Substitutions in a minibinder against a DUF952 domain-containing protein

The target is a DUF952 domain-containing protein from Actinomycetota.

Target sequence: MTRLLHITERALWDAAREAGTYEMSTRGKTLGDVGFIHCSLPEQLPGVAAFLYGGYDGPDELVVLDIDSARVTAPVRFEAARPGAEEFPHIYGPLPVDAVVEVSPWGAS

Starting binder sequence: MSEKFVRKAARRAIERFAPYEEEFDIELTDEDLEKFVRRASPELLLSFFESEVERGYTEYLSDEEIEELRRLVEERR

Computed backbone of the complex, before any changes:
Amino acid sequence: MTRLLHITERALWDAAREAGTYEMSTRGKTLGDVGFIHCSLPEQLPGVAAFLYGGYDGPDELVVLDIDSARVTAPVRFEAARPGAEEFPHIYGPLPVDAVVEVSPWGAS
Amino acid sequence: MSEKFVRKAARRAIERFAPYEEEFDIELTDEDLEKFVRRASPELLLSFFESEVERGYTEYLSDEEIEELRRLVEERR
Repeated sequence: MTRLLHITERALWDAAREAGTYEMSTRGKTLGDVGFIHCSLPEQLPGVAAFLYGGYDGPDELVVLDIDSARVTAPVRFEAARPGAEEFPHIYGPLPVDAVVEVSPWGAS
Repeated sequence: MSEKFVRKAARRAIERFAPYEEEFDIELTDEDLEKFVRRASPELLLSFFESEVERGYTEYLSDEEIEELRRLVEERR
């Protein structure tokens, strides 16, 4: 069982809970824009969060979705931007909210 | 942290973030990088630069500046 992490804004997660599926990819981009939901392994998340949200001025709280890969309905692929680059987990389709087993604040202040 | 430290760390962050800019197709501004440095926990900053301390490579941050980060981490515990 592989744990996948995804950092997002609380408001986006709240909307997904109402809709039943989460359909964002990364900061400012949707699943439709990118083609997959960008995720991280636990050891990858600090660097990703620093990159995506280190300078974040938005008023919304940032949260980490803890995803049970066994509950993900779409294909999951570990991919890099090019050969030799770091691979990240990508979910190629909507994420059912029931696949998210924990939601934690990021940068708890 | 001094303004000089913030600018140096932001400059180092550019190099560490380049692979992420490629992966996410997002470009960060200098302002974004300085905000990151000012807002990041000492633990996060140390993790970013720790390999340079281990190798003795200090082109952008001196040994003393890395040690300052370590002290800040200990003080926050």

All structures and binding effects described here were predicted by computation, not measured.

Step 1 combined E22D, E23V and F36Y and was predicted to be deleterious. In the starting design, Glu22 formed a salt bridge with the target's Arg82, Glu23 hydrogen-bonded to its His38 and His90, and Phe36 lay against its Ala50 and Gly54. Valine cannot make those side-chain hydrogen bonds, but the variant could not be placed reliably on the target, so the cause stayed uncertain. The starting design remained the parent, the best design so far and the base for further substitutions.

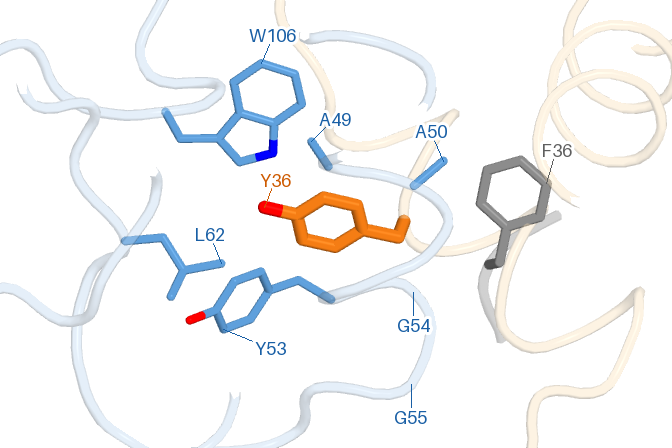
F36Y near target Ala50, Gly54 and Gly55, with the old side chain in gray, the new one in orange and target residues in blue. These views use one predicted model apiece and draw its polar contacts as dashes; only those that persist from model to model count as bonds in the text.

Step 2, E23Q, was predicted to be neutral. Like the glutamate, Gln23 hydrogen-bonded to the target's His90 and Ala81 backbone and touched its Phe88. It also made hydrogen bonds involving His38 and the Glu79 backbone there. This suggested that a negative charge was dispensable at this site. The parent kept Glu23.

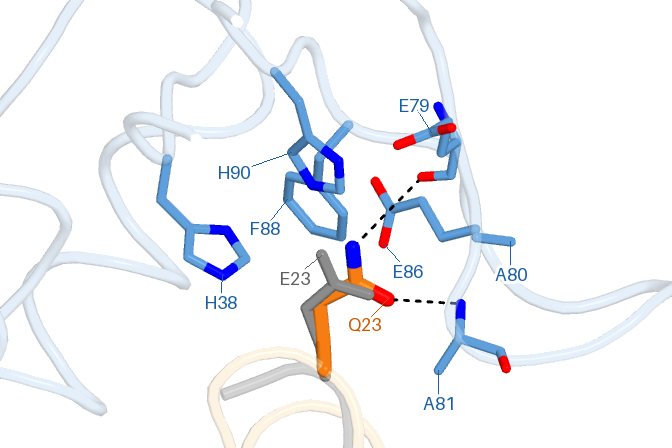
E23Q among target His38, Glu79, Ala81, Phe88 and His90.

Step 3 introduced E21L, E23L and R39Y, a set predicted to be strongly deleterious. The parent's Glu21 had touched target Phe51, and its Arg39 had paired with target Asp57 and hydrogen-bonded to the nearby backbone. The substitutions removed that charge pair along with the polar end of Glu23. No dependable complex emerged to show which change mattered, and all were dropped.

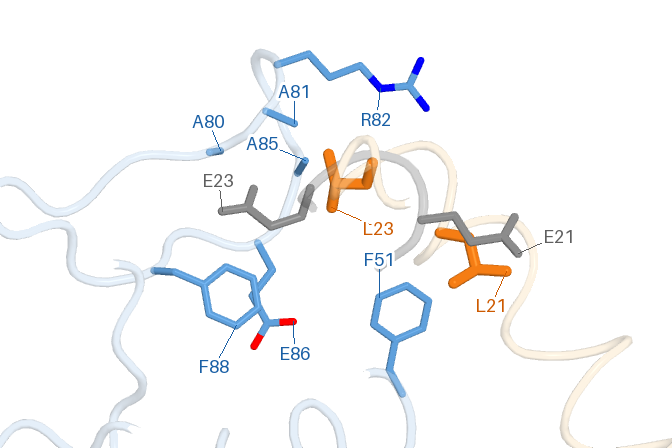
E23L and E21L near target Phe51, Ala81 and Phe88, with the variant laid onto the parent's pose.

In step 4, F24L alone was predicted to be strongly deleterious. The binder's Phe24 had nestled among the target's Thr26, His38, Val48, Phe51 and Leu52. Leucine is also hydrophobic, but it is smaller and has no flat ring, so it probably filled this pocket poorly. That was only an inference, since the variant's binding geometry was uncertain. Phe24 stayed.

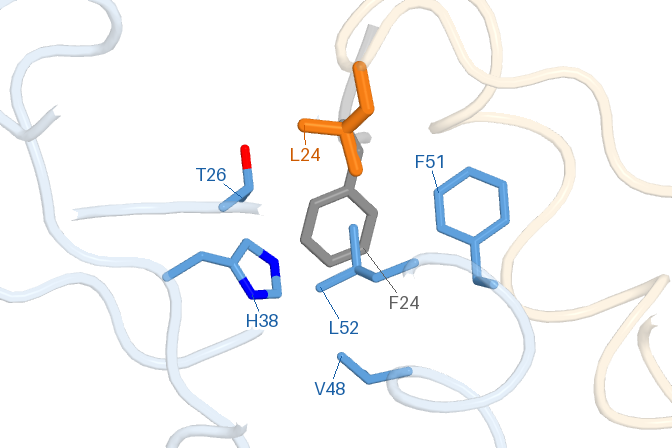
F24L among target Thr26, His38, Val48, Phe51 and Leu52.

Step 5 made L28V, which was also predicted to be strongly deleterious. Leu28, in the loop after the binder's first helix, had rested on target Phe51. Valine is shorter and branches next to the backbone, so it may have covered the ring less well or disturbed the loop. The model offered no trustworthy arrangement to settle this, and Leu28 was retained.

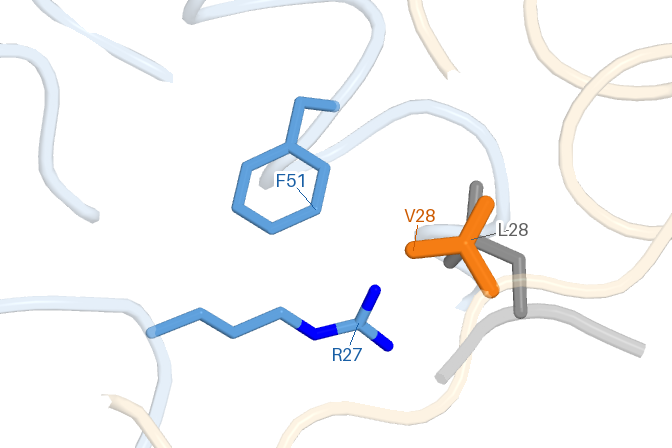
L28V beside target Arg27 and Phe51.

For step 6, Y20K, the prediction was strongly deleterious. Tyr20, on the binder's first helix, had covered the target's Gly47, Val48, Phe51 and Phe88. A flexible, charged lysine seemed a poor substitute for a broad ring on such a nonpolar surface. The variant found no convincing position on the target and was discarded.

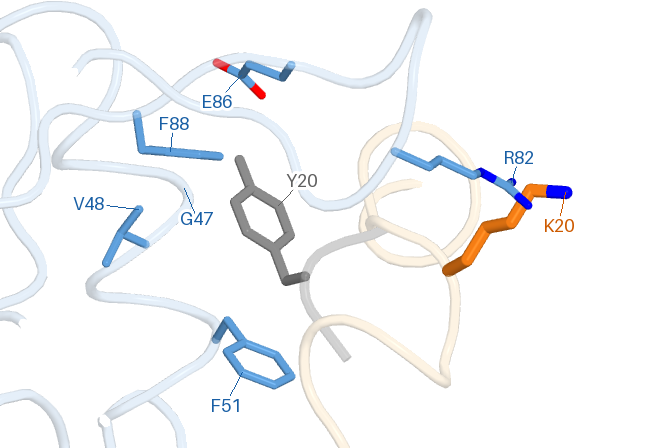
Y20K near target Gly47, Val48, Phe51 and Phe88, with the variant laid onto the parent's pose.

Step 7, L44F, was predicted to be beneficial. Both the old leucine and the new phenylalanine, on the binder's third helix, touched target Ala50, and the binder's Arg55 gained contact with target Gln44. Alanine's small side chain leaves room for a bulky neighbor, so the ring probably covered this patch more fully. The variant became the parent.

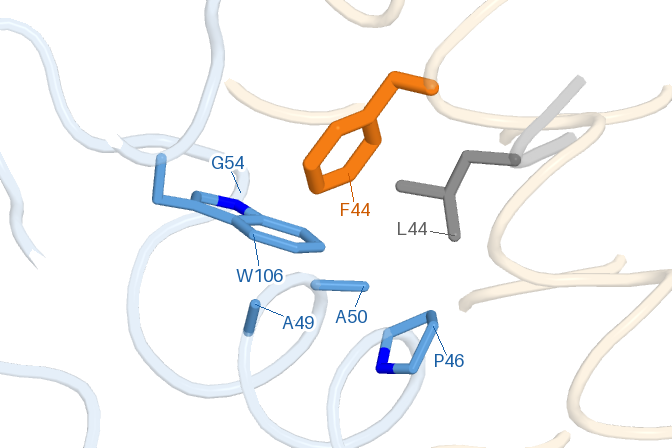
L44F near target Pro46, Ala50 and Trp106.

Step 8 paired R16L with L28W and was predicted to be deleterious. Trp28 still lay on target Phe51, but Leu16 gave up the salt bridge that Arg16 had made with target Glu86. The binder's Asp25 and Arg39 also lost their salt bridges to target Lys29 and Asp57. A little new packing elsewhere apparently did not compensate, and neither substitution was kept.

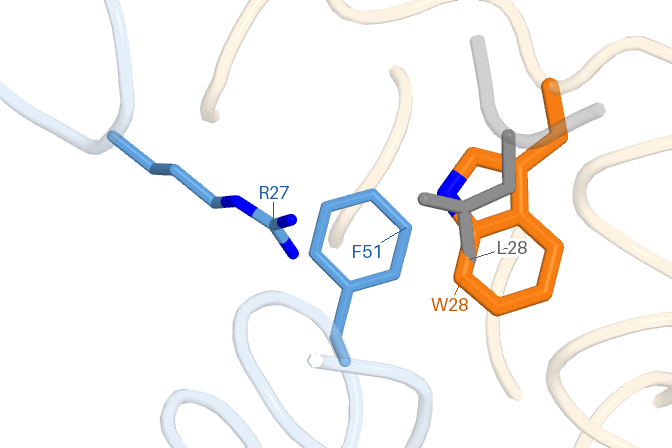
L28W beside target Arg27 and Phe51.

Step 9 brought in P19E, E23Y and L33F, together predicted to be beneficial. Tyr23 preserved the hydrogen bonds to target His38 and His90 and the packing on His38 and Phe88, and it now packed against His90 too. A ring bearing a hydroxyl plausibly suited a site that is both aromatic and polar.

Binder positions 19 and 33 had no consistent target contact before or after, but they could have acted through the fold, so the tyrosine could not be given sole credit. Elsewhere, the binder's Phe44 gained target Ala108 and Ser109 and its Arg55 gained Glu86, while its Asp25 lost the salt bridge to Lys29. All three substitutions passed into the new parent.

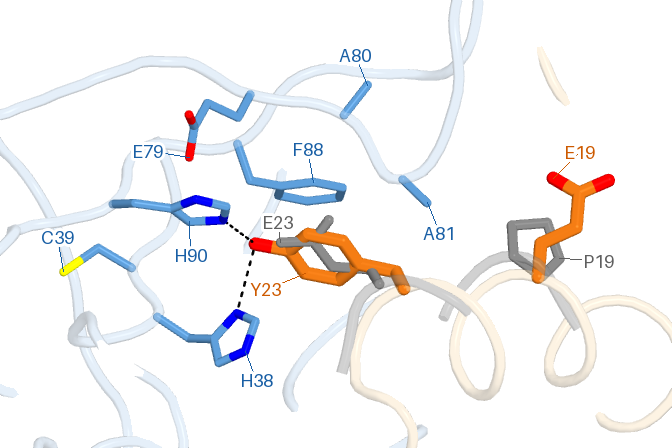
E23Y and P19E, with target His38, Phe88 and His90.

Step 10, with F17L, L28V and R39H, was predicted to be strongly deleterious. The smaller Leu17 still touched target Ala50 and Phe51, and Val28 still touched Phe51. His39, shorter than arginine and mostly uncharged, lost the salt bridge to target Asp57, and the binder's Tyr23 lost its hydrogen bonds to both histidines. Since L28V had fared badly alone, the cost of the other two was unclear. The parent was unchanged.

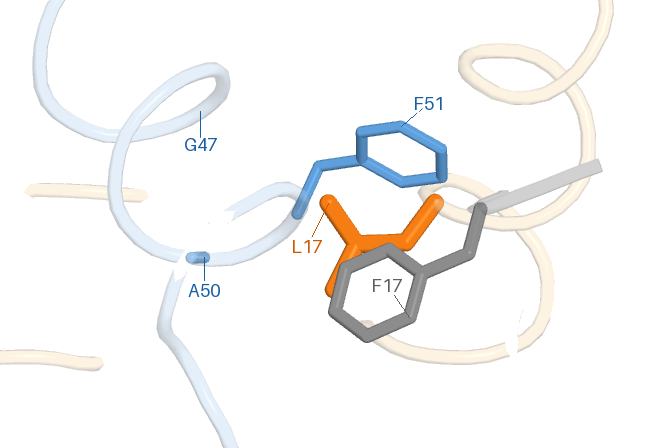
F17L near target Gly47, Ala50 and Phe51.

In step 11, Y23T with F36T was predicted to be strongly deleterious. Thr23 touched only target Phe88 and seemed too short to reach the histidines. Thr36 kept the contact with target Gly54 and added a hydrogen bond to the Gly55 backbone, while the binder's Phe44 lost target Trp106 and Ala108. The new bond evidently did not make up for the losses, and the pair was set aside.

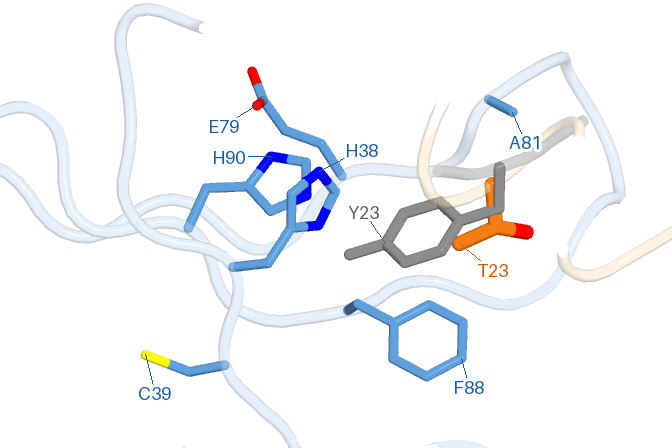
Y23T among target His38, Phe88 and His90.

Step 12 tried Y23I and R55K, and the predicted effect was strongly deleterious. Ile23, like threonine, retained only target Phe88. Lys55 preserved the salt bridge to target Glu86 but lost arginine's packing on Glu43 and Gln44 and its hydrogen bond to the Glu43 backbone. The binder's Tyr57 also lost its hydrogen bond to Glu86. Charge alone thus did not reproduce arginine's contacts, though either substitution could have driven the result. Neither was carried forward.

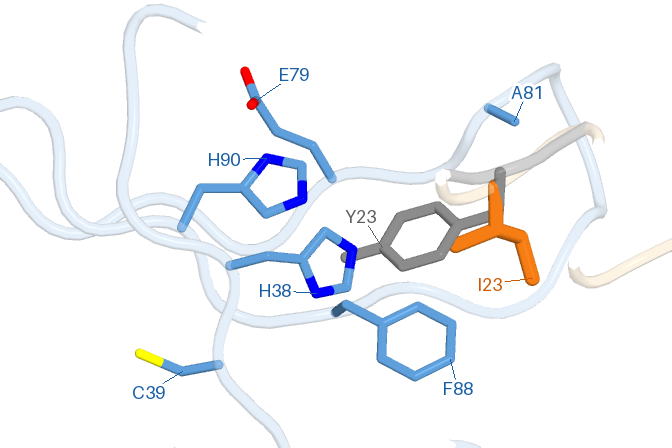
Y23I among target His38, Phe88 and His90.

Step 13 combined F24Y, L28K and K35D and was predicted to be strongly deleterious. The substitutions added a hydroxyl to the ring in the largely nonpolar pocket, put a charge on the side chain touching target Phe51, and turned a salt-bridge partner of target Asp57 into a like charge. Any of these might have been costly, but the modelled complex was too uncertain to tell. The parent stood.

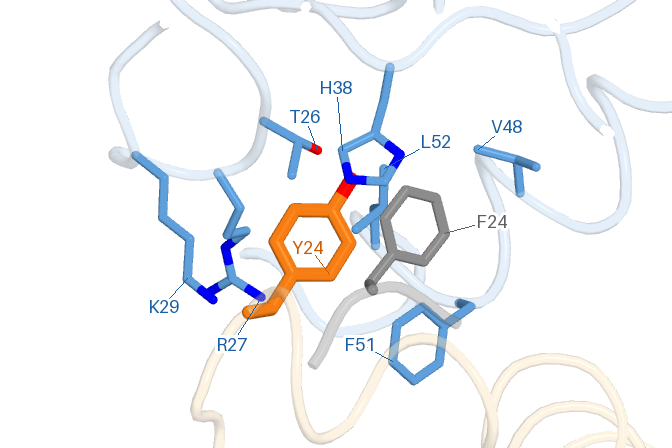
F24Y near target Thr26, His38, Val48, Phe51 and Leu52, with the variant laid onto the parent's pose.

Step 14, comprising L28V, F36M and E52D, was likewise predicted to be strongly deleterious. In the parent, Phe36 lay on target Gly54, and Glu52 only grazed target Gly47. No reliable binding mode was found, and the set was dropped. L28V could have accounted for this by itself, so little was learned about the other two.

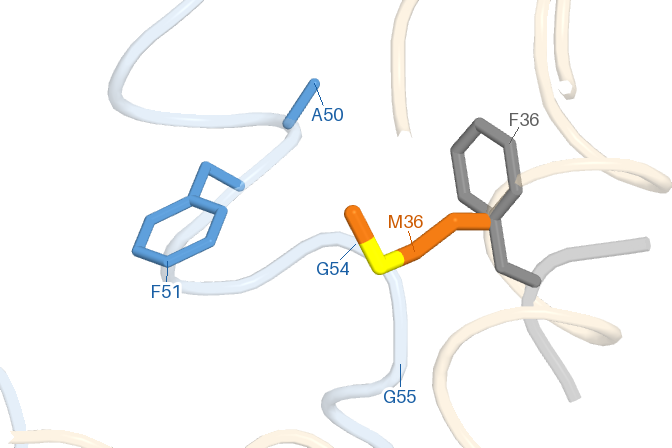
F36M near target Ala50, Phe51, Gly54 and Gly55.

Step 15 made L28R and E54R, which were predicted to be beneficial. Arg28 kept leucine's packing on target Phe51 and added hydrogen bonds to the backbone of Phe51 and Gly54. Arginine's long stem can lie against a ring while its tip donates to carbonyl oxygens, which may have outweighed the repulsion from the target's nearby Arg27.

Binder position 54 had no lasting target contact as either residue, although its charge reversal could have contributed. The binder's Asp25 regained its salt bridge to target Lys29, while its Arg16 lost the one to Glu86. Both substitutions joined the parent.

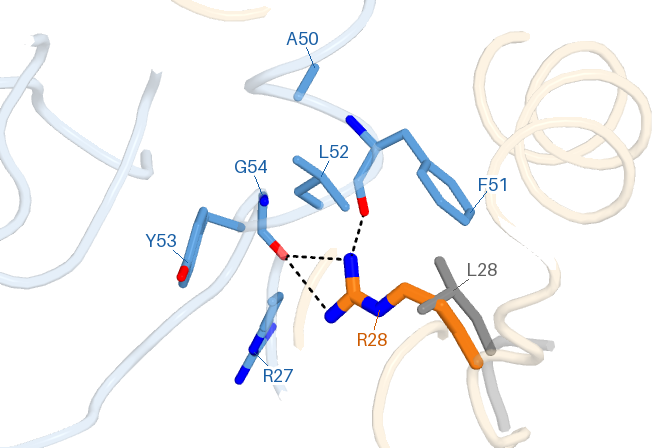
L28R near target Arg27, Phe51 and Gly54.

In step 16, Y20V plus F36L was predicted to be strongly deleterious. Smaller aliphatic side chains replaced the rings that had covered target Gly47, Val48 and Phe51 and, from the binder's second helix, target Gly54. Glycines leave flat surfaces that rings can cover well, so lost packing was a plausible cause, though the variant could not be positioned with confidence. Both rings stayed.

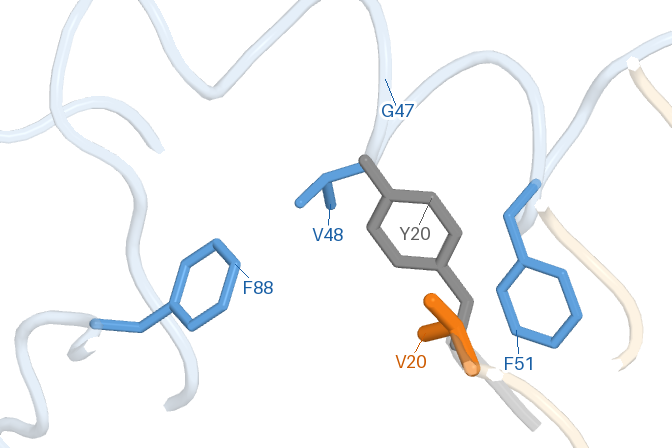
Y20V near target Gly47, Val48, Phe51 and Phe88, with the variant laid onto the parent's pose.

Step 17 introduced D25Y and R28Y, predicted to be strongly deleterious. Tyr25 touched target Val34 but gave up aspartate's salt bridge and backbone hydrogen bond to target Lys29, and the binder's Phe24 lost its own backbone bond to that lysine. Tyr28 kept the packing and hydrogen bond to target Phe51 but not the bond to Gly54. The loop's polar contacts seemed to matter more than added aromatic bulk, and the parent was retained.

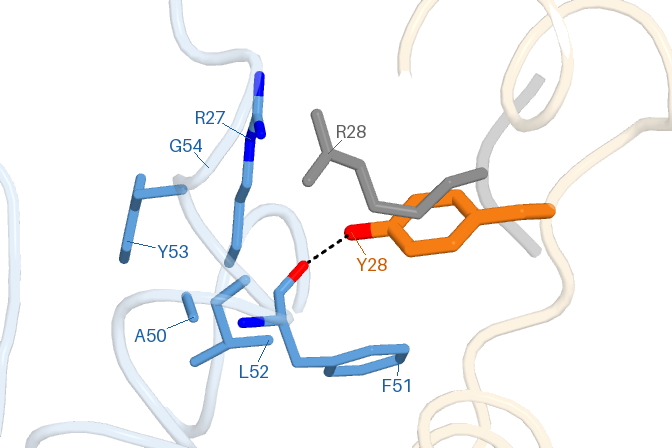
R28Y near target Arg27, Phe51 and Gly54.

Step 18, S41Y, was predicted to be strongly deleterious. This binder loop position only brushed target Ser109, whether serine or tyrosine. However, the binder's Phe44 lost its contacts with target Trp106, Ala108 and Ser109. The bulky tyrosine may have reshaped the loop or displaced the target's C-terminal tail, and it was not kept.

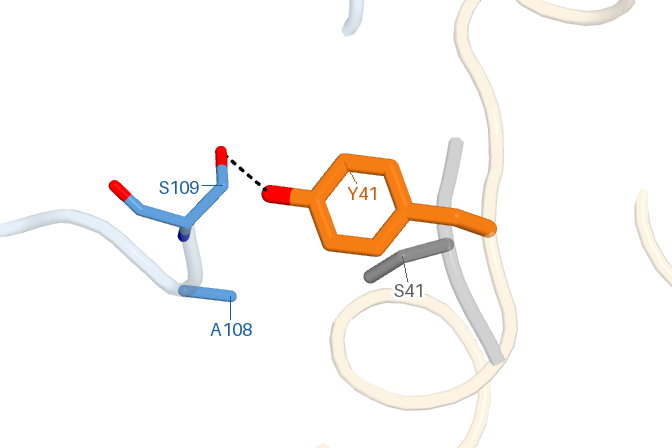
S41Y beside target Ala108 and Ser109.

The best design overall was the one from step 15, carrying P19E, E23Y, L28R, L33F, L44F and E54R. It had a confidently modelled interface and was predicted to bind far better than the starting design.

Final binder sequence: MSEKFVRKAARRAIERFAEYEEYFDIERTDEDFEKFVRRASPEFLLSFFESEVRRGYTEYLSDEEIEELRRLVEERR

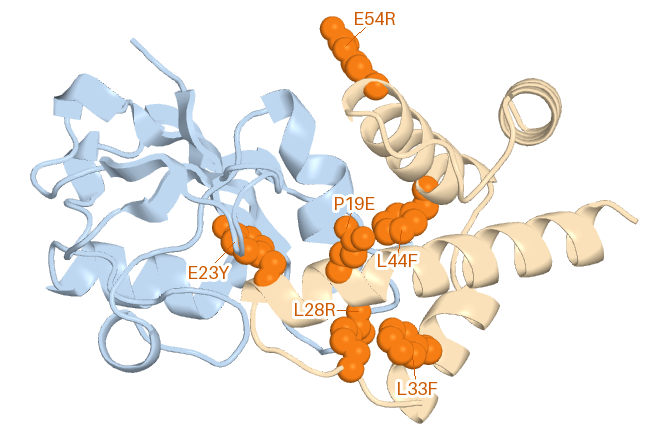
The whole final complex, with the target in pale blue, the binder in pale orange and side chains that differ from the start as orange spheres.

Taken together, the predictions favored aromatic coverage of the target surface running from Gly47 to Gly54. The binder's Phe17, Tyr20, Phe24 and Ile26 gathered around target Phe51, while its Phe36, Phe44 and Phe48 covered the neighboring glycines and Ala50. Single substitutions gave the clearest evidence, favoring tyrosine over lysine at binder position 20 and phenylalanine over leucine at 24 and 44.

Around that core, the predictions favored side chains with reach and hydrogen-bonding ability. At binder position 23, glutamate and glutamine were comparable partners for target His38 and His90, and tyrosine appeared in the best design. Arginine at 28 combined packing with bonds to the target backbone. The best design also kept Glu22 and Asp25 facing target Arg82 and Lys29, Lys35 and Arg39 facing Asp57, and Arg55 facing Glu86, although none of these was tested alone.

The predictions argued against shrinking the core rings, placing valine at 28 or putting a bulky residue at 41. With the caveat that other substitutions came along, they also disfavored short or purely aliphatic side chains at 23 and the removal of charged partners at the rim.